# Minibinder design against a heavy metal-associated domain

The target is a heavy metal-associated domain-containing protein from an uncultured Gilvimarinus sp.

Target sequence: MNNDIVSNTTEVKARGCCCAKPSQAKAGGGSSPSTDKDTPVYKLSVKGAHCGGCKARIEQALSSVAGVTGATMDLESGIALVSGSVAAEALLEALDGANYSASIID

Starting binder sequence: SFMALMRMRRILRRKRRNMERLREEVKRIESVEELRERRVNLIGNYEFIDEQFKKLSPEDQQVVRDLVNDVLDLIMEIIMLVEDLIEELQQ

Predicted starting complex, target first:
Amino acid sequence: MNNDIVSNTTEVKARGCCCAKPSQAKAGGGSSPSTDKDTPVYKLSVKGAHCGGCKARIEQALSSVAGVTGATMDLESGIALVSGSVAAEALLEALDGANYSASIID
Amino acid sequence: SFMALMRMRRILRRKRRNMERLREEVKRIESVEELRERRVNLIGNYEFIDEQFKKLSPEDQQVVRDLVNDVLDLIMEIIMLVEDLIEELQQ
């Protein structure tokens, strides 16, 4: 019996509405603020993460925390890198719920 | 500091609850390979807790020793359960 998986990406096809016709419009200061919203990168040393499925589980747990914008686990080094506006404790708690113990590295 | 110890106790209590849940979950695993992965993970959890405990001063160790031992004993119990389950599946 197959699991029916609800698509978690309900991409509504937005009606693309180009507001600006290209070209010779007045030279407006299109303000394209280059925001580099930089959020700190946390490095987490994760113990016991040696299995092939551990990368996906760890990345999923970290990505589920509100405020996380990126999470990547490197099984060889045992280090996960997390970016986002998020408290370190929330990351450690999420990993603990997935049964991984971790600590913050400088 | 006192706040760091309170945080550690909260983390250890949560770890105990998570491990109690895992203890029931491993009984449903029918794959030897998955059980072996769980064993490696459990050893890692044991080592992590032991290392964090050893970094504490002797005074702070006394504050959390009983809770740390409860969690380490539970992890060891689950490791032994996983080893028994592997043996049963390999017969």

All structures and binding effects described here are computed predictions, and none is an experimental measurement.

## Helix 2 and helix 3

Trial 1 makes the edit E51Q in binder helix 2, where E51 forms a salt bridge with target K47. Predicted binding is severely impaired relative to the starting design, and the variant cannot be placed reliably on the target. Glutamine keeps the shape of glutamate but lacks its charge, which suggests that the charge pairing matters.

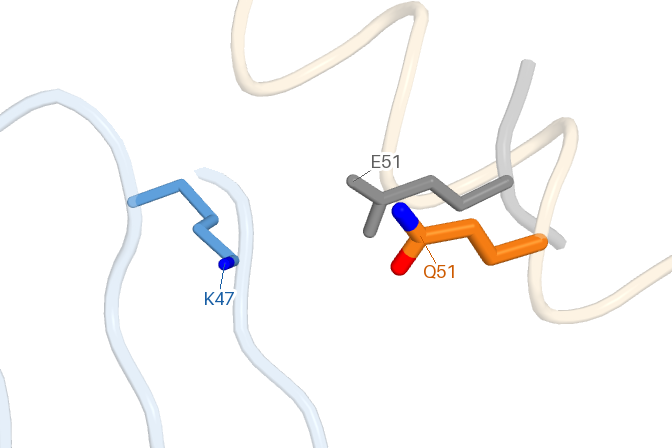
E51Q beside target K47, with the old side chain in gray, the new one in orange and target residues in blue, as in all close-ups. The close-ups each come from a single predicted structure, whose polar contacts are dashed; the text follows the consensus of the predictions, so the two can differ.

Trial 2 makes E83L in helix 3, where E83 has no lasting contact with the target. The change seems to help predicted binding greatly, and the variant becomes the incumbent, the best design so far. L83 also stays clear of the target. Elsewhere, binder R14 comes to rest against target D96, while binder F48 loses touch with target S103. These shifts do not explain the gain, though leucine may stabilize the binder's helix.

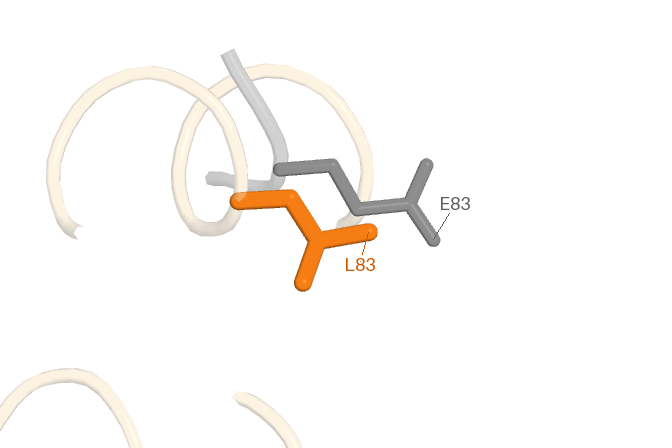
E83L, with no target residue near enough to draw.

## Around the target's N99 loop

Trial 3 combines N41V and G44W in helix 2. N41 lies against target Y100, and G44 only grazes target K47 and G48. Swapped into the incumbent, the pair sharply impairs predicted binding, leaving no trustworthy binding arrangement. Valine cannot hydrogen-bond through its side chain, and tryptophan may crowd a close approach, but the two effects cannot be separated.

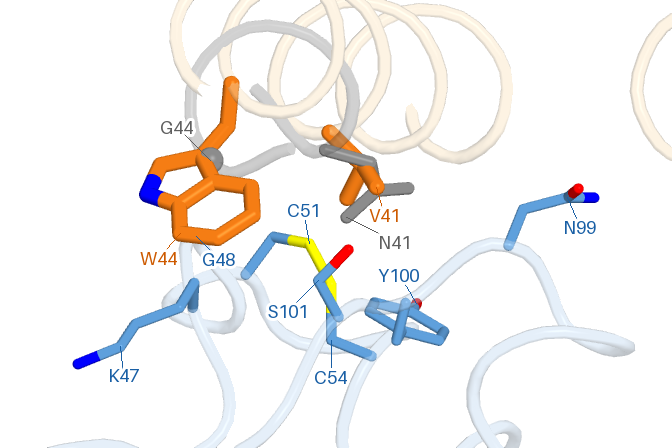
N41V and G44W with target K47, G48, C51, C54 and N99 to S101.

Trial 4 makes L22Y in helix 1, where L22 rests against target N99. In the model, the mutant looks like a step backward. Y22 keeps that contact, but binder R14 no longer presses against target D96, and binder E37 loses its salt bridge to target R57. The tyrosine's size or its hydroxyl may disturb how the helices sit.

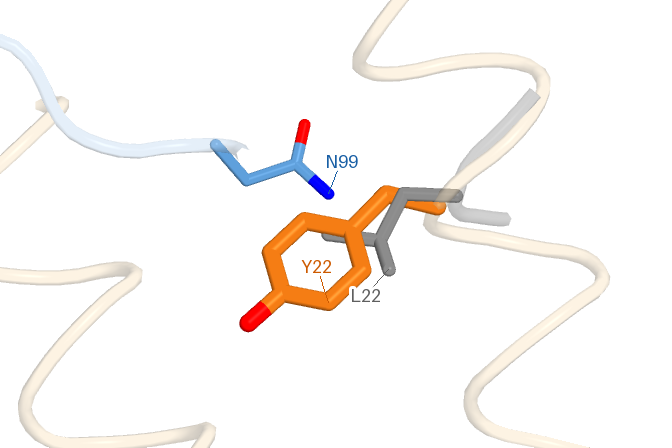
L22Y beside target N99.

Trial 5 pairs N45D with E51Q. Binder N45 hydrogen-bonds to target S101 and the backbone of N99, while E51 pairs with target K47. The variant is expected to bind far less tightly than the incumbent, and no dependable complex emerges. Aspartate lacks asparagine's hydrogen-bond donor, but E51Q was already very damaging alone, so the cost of N45D is unknown.

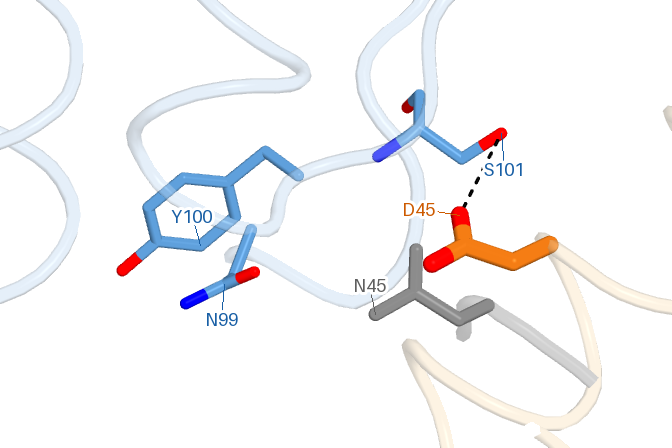
N45D with target N99, Y100 and S101.

## The charged patches and the strand

Trial 6 makes R14H in helix 1. R14 lies across target E93 and D96 and forms salt bridges with both. Predicted binding under R14H is heavily impaired, with no credible placement on the target. Histidine is shorter and mostly neutral, so it probably cannot serve this acidic stretch of helix.

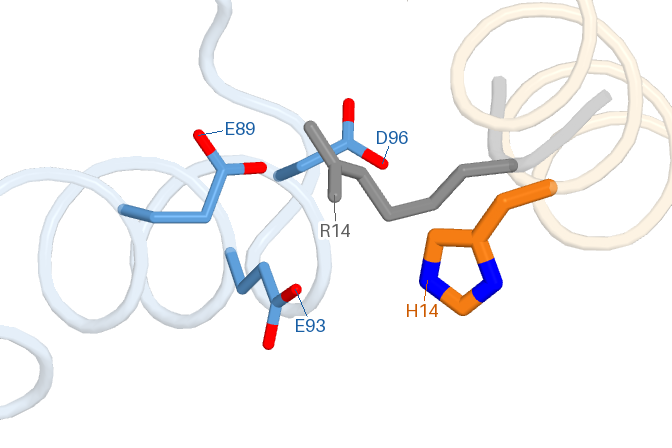
R14H, overlaid on the earlier design's pose, with target E89, E93 and D96.

Trial 7 combines R21D and E37L. Binder R21 hydrogen-bonds to the backbone of target G97, and binder E37 touches target C51 and pairs with R57. The changes seem to hurt badly in the prediction, which yields no convincing complex. Aspartate cannot donate to a backbone carbonyl, and leucine cannot form a salt bridge. Either edit, or both, could be responsible.

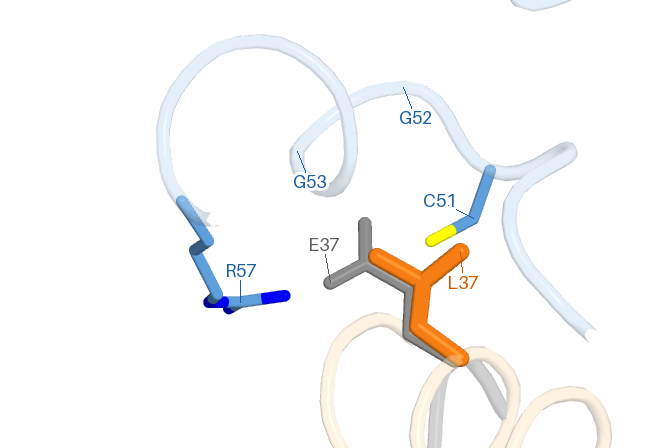
E37L, overlaid on the earlier design's pose, with target C51, G52, G53 and R57.

Trial 8 makes F48D in helix 2. The F48 ring covers target K47 and the strand residues S101 and A102. Placed in the incumbent, the edit greatly weakens predicted binding, and the binder's position becomes uncertain. Even with a lysine nearby, a small acid appears to be a poor substitute for a broad aromatic surface.

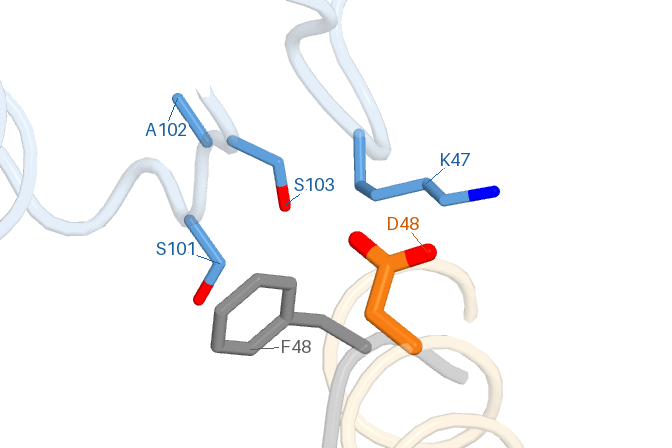
F48D, overlaid on the earlier design's pose, with target K47, S101, A102 and S103.

## Helix 1 and the far end of helix 2

Trial 9 makes R7Q. In the incumbent, R7 only brushes target L92. The mutant looks like a large step backward for predicted binding. Q7 makes no persistent contact, and binder R14 stops resting against target D96. So faint an original contact hardly explains the loss. However, R7 pairs with target E89 in the starting design, so positive charge near the acidic helix may count.

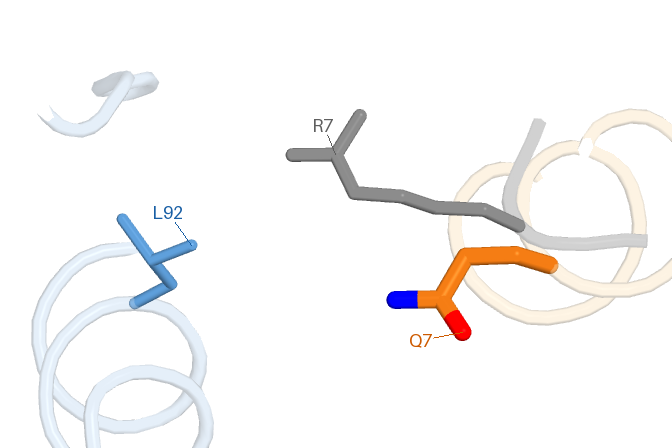
R7Q beside target L92.

Trial 10 makes L22F, again replacing the leucine that touches target N99. The variant is predicted to bind more tightly than the incumbent and takes its place. F22 keeps the N99 contact, and binder R38 now lies against target R57. Since tyrosine fared worse than leucine here, the ring seems useful only without the hydroxyl, which may be costly to accommodate.

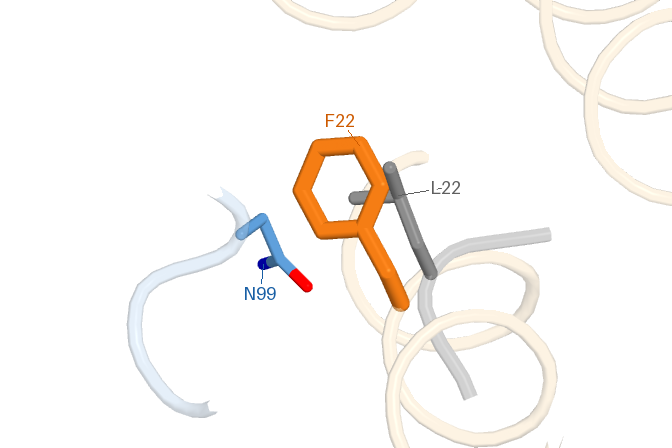
L22F beside target N99.

Trial 11 combines E25K and E51A. Binder E25 grazes target N99, and E51 holds the salt bridge to target K47. Predicted binding is strongly impaired. Neither new residue keeps a regular contact, and the binder shifts. Its E34 meets target R57 and its N41 bonds to the N99 backbone, but R10 and R14 lose their salt bridges to target E89, and R14 no longer lies against D96. Losing the charge at 51 fits trial 1, though E25K may contribute.

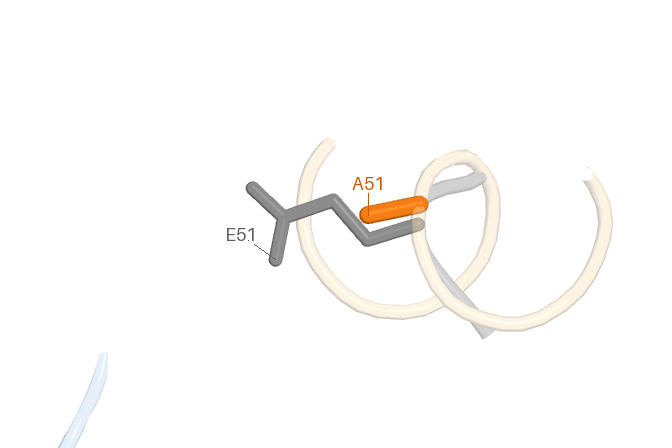
E51A, with the old binder overlaid on the new pose and no target residue near enough to draw.

Trial 12 combines F22Y and Q52Y. Binder F22 sits against target N99, while Q52 makes only glancing contact with target S103. The pair seems to hurt predicted binding severely, and the model settles on no reliable arrangement. The result agrees with the earlier penalty for tyrosine at 22, but the share due to Q52Y is unresolved.

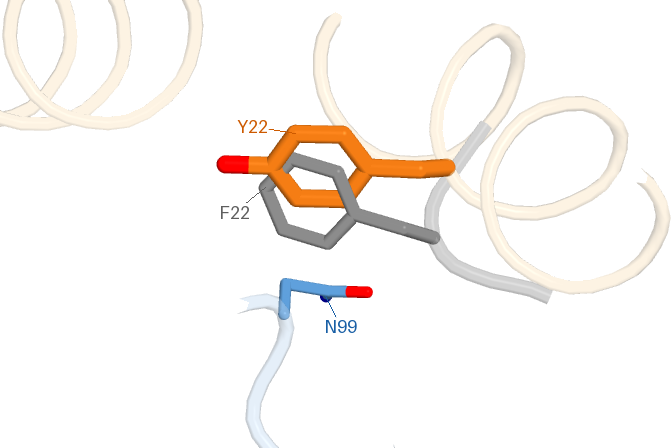
F22Y beside target N99.

## Helix 2 beside G48 and R57

Trial 13 makes V40R, where binder V40 nestles against the loop residue G48 of the target. In the incumbent, this change drastically impairs predicted binding, and no dependable complex results. A long, charged side chain probably fits poorly where the binder comes so close to the target's backbone.

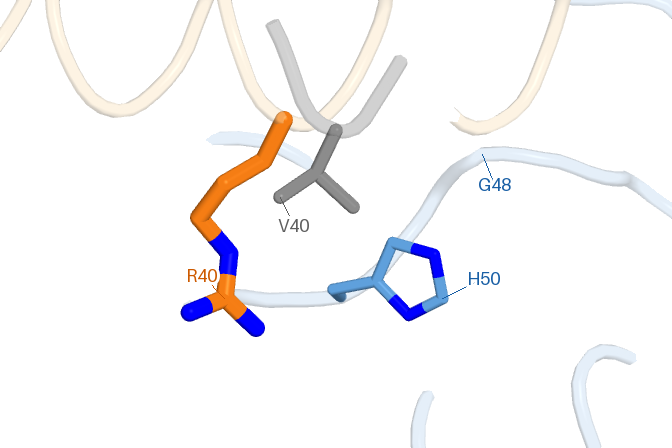
V40R with target G48 and H50.

Trial 14 makes V40I at the same contact with target G48. The mutant looks like a wash in the prediction, so valine stays. I40 touches G48 as valine does. The site apparently tolerates a slightly larger branched, nonpolar residue without rewarding it.

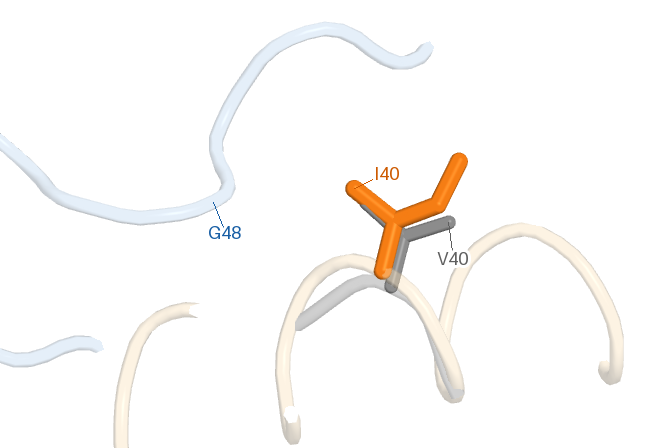
V40I beside target G48.

Trial 15 makes R38Q. Binder R38 lies against target R57, putting like charges close together. The variant is expected to bind much less tightly than the incumbent. Q38 scarcely reaches R57. Binder R7 replaces R10 as a partner of target E89, and binder N41 trades its bond to the G48 backbone for one to N99. Arginines can stack despite their charge, and that contact may outweigh the repulsion.

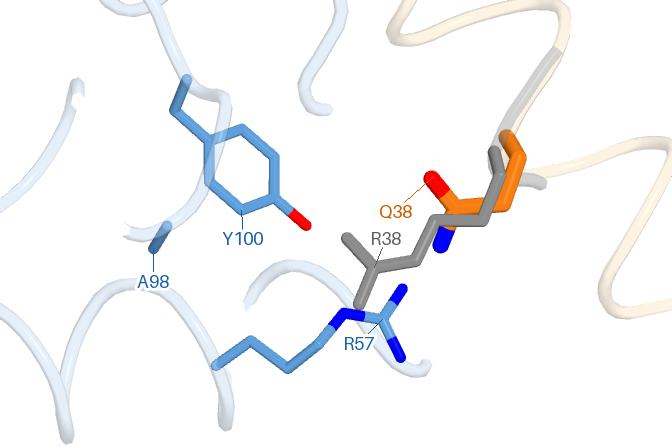
R38Q with target R57, A98 and Y100.

Trial 16 makes R38M, replacing the same arginine beside target R57 with a long nonpolar side chain. Predicted binding is again greatly impaired. M38 only skims R57, binder V40 gains contact with target H50, and binder R14 loses its salt bridge to target E89. Neither a polar nor a nonpolar neutral residue substitutes, which points to arginine's reach or its flat charged head.

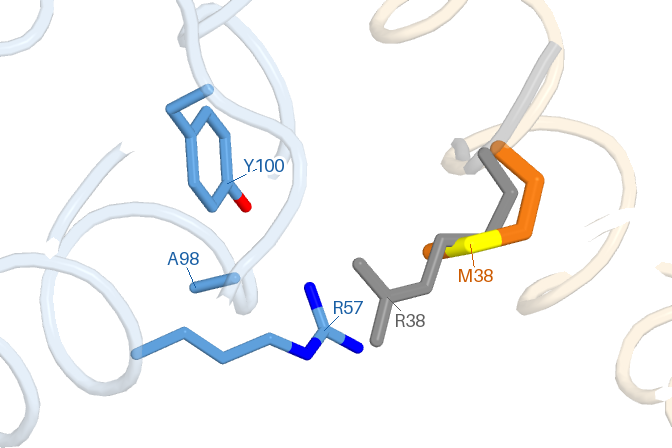
R38M with target R57, A98 and Y100.

## The backbone from G97 to S103

Trial 17 makes N45T. Binder N45 hydrogen-bonds to the backbones of target N99 and S101, and to the S101 side chain. The change seems to hurt predicted binding a great deal, leaving the binder's placement in doubt. Threonine is polar but shorter, and probably cannot reproduce the amide's paired donor and acceptor.

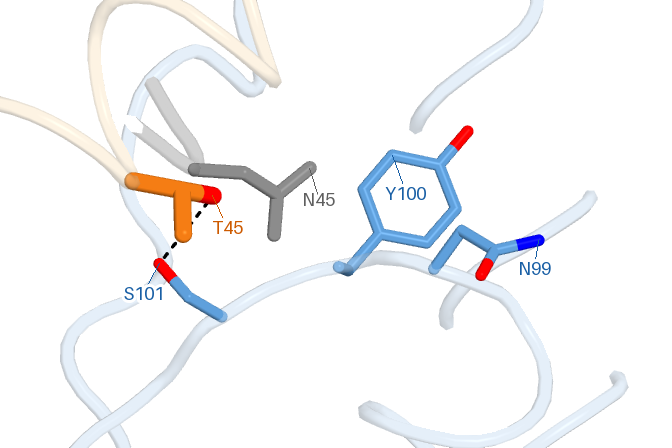
N45T with target N99, Y100 and S101.

Trial 18 combines N41Q and F48W. Binder N41 bonds to the backbone of target G48 and touches Y100, while F48 lies over target K47 and S101. Together the edits boost predicted binding, and both enter the incumbent.

Q41 now hydrogen-bonds to the backbones of target A98 and N99 and rests against N99 and Y100. W48 covers K47, S101 and A102, and hydrogen-bonds to S103 and the A102 backbone. Binder R7 takes over from R10 and R14 at target E89, and binder K15 settles against D96. The longer amide and the larger ring with its NH both plausibly help, but neither is tested alone.

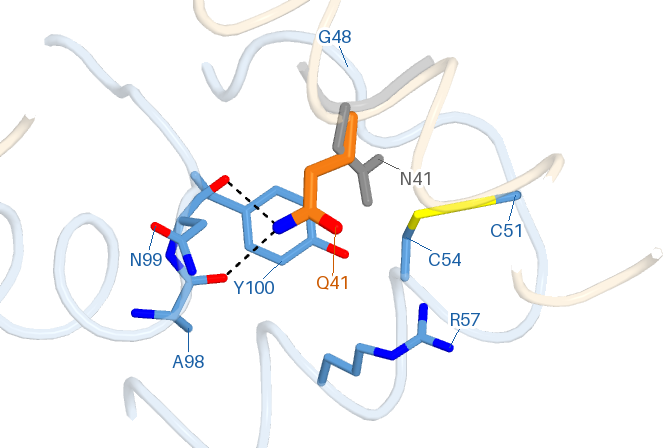
N41Q with target G48, C51, C54, R57 and A98 to Y100.

Trial 19 makes R21N, where binder R21 now only grazes target G97. The variant is predicted to bind about as well as the incumbent, so R21 stays. N21 has no lasting target contact. Arginine appears dispensable here in this design, although that does not show whether the aspartate of trial 7 was harmless.

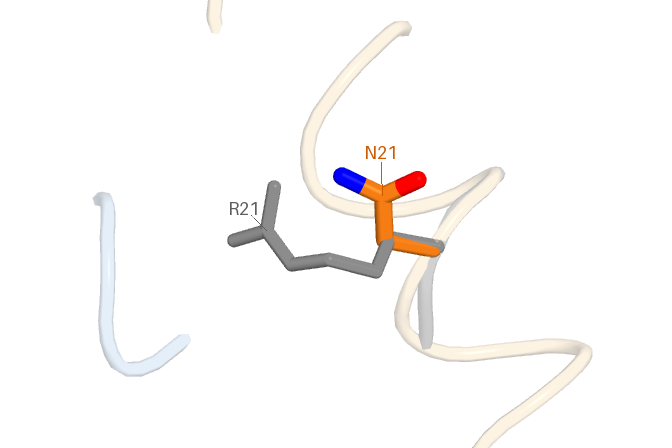
R21N, with the old binder overlaid on the new pose and no target residue near enough to draw.

## What the target wants from a binder

The best design comes from trial 18 and carries L22F, N41Q, F48W and E83L. Its interface is modelled with confidence, and it is predicted to bind far better than the start.

Final binder sequence: SFMALMRMRRILRRKRRNMERFREEVKRIESVEELRERRVQLIGNYEWIDEQFKKLSPEDQQVVRDLVNDVLDLIMEIIMLVLDLIEELQQ

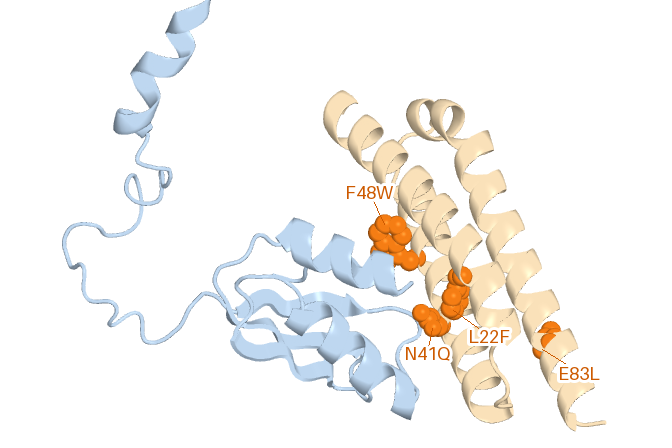
The final complex, with the target in pale blue, the binder in pale orange and the side chains that differ from the start as orange spheres.

The predictions favor positive residues on binder helix 1 facing the target's acidic helix, with R7 at E89 and R14 and K15 at D96. On helix 2 they favor an acid at 51 for target K47, and they keep E34 and E37 paired with target R57. R38 is worth retaining beside R57 despite the like charge.

Along the target's A98 to S103 segment, the predictions favor side chains that hydrogen-bond to backbone: asparagine at binder 45, and glutamine at 41 together with tryptophan at 48. They also favor phenylalanine at 22 against target N99, valine or isoleucine at 40 against G48, and leucine at 83, away from the interface.

The changes they disfavor are neutralizing R7, R14, R38 or E51, and introducing tyrosine at 22, arginine at 40, threonine at 45 or aspartate at 48.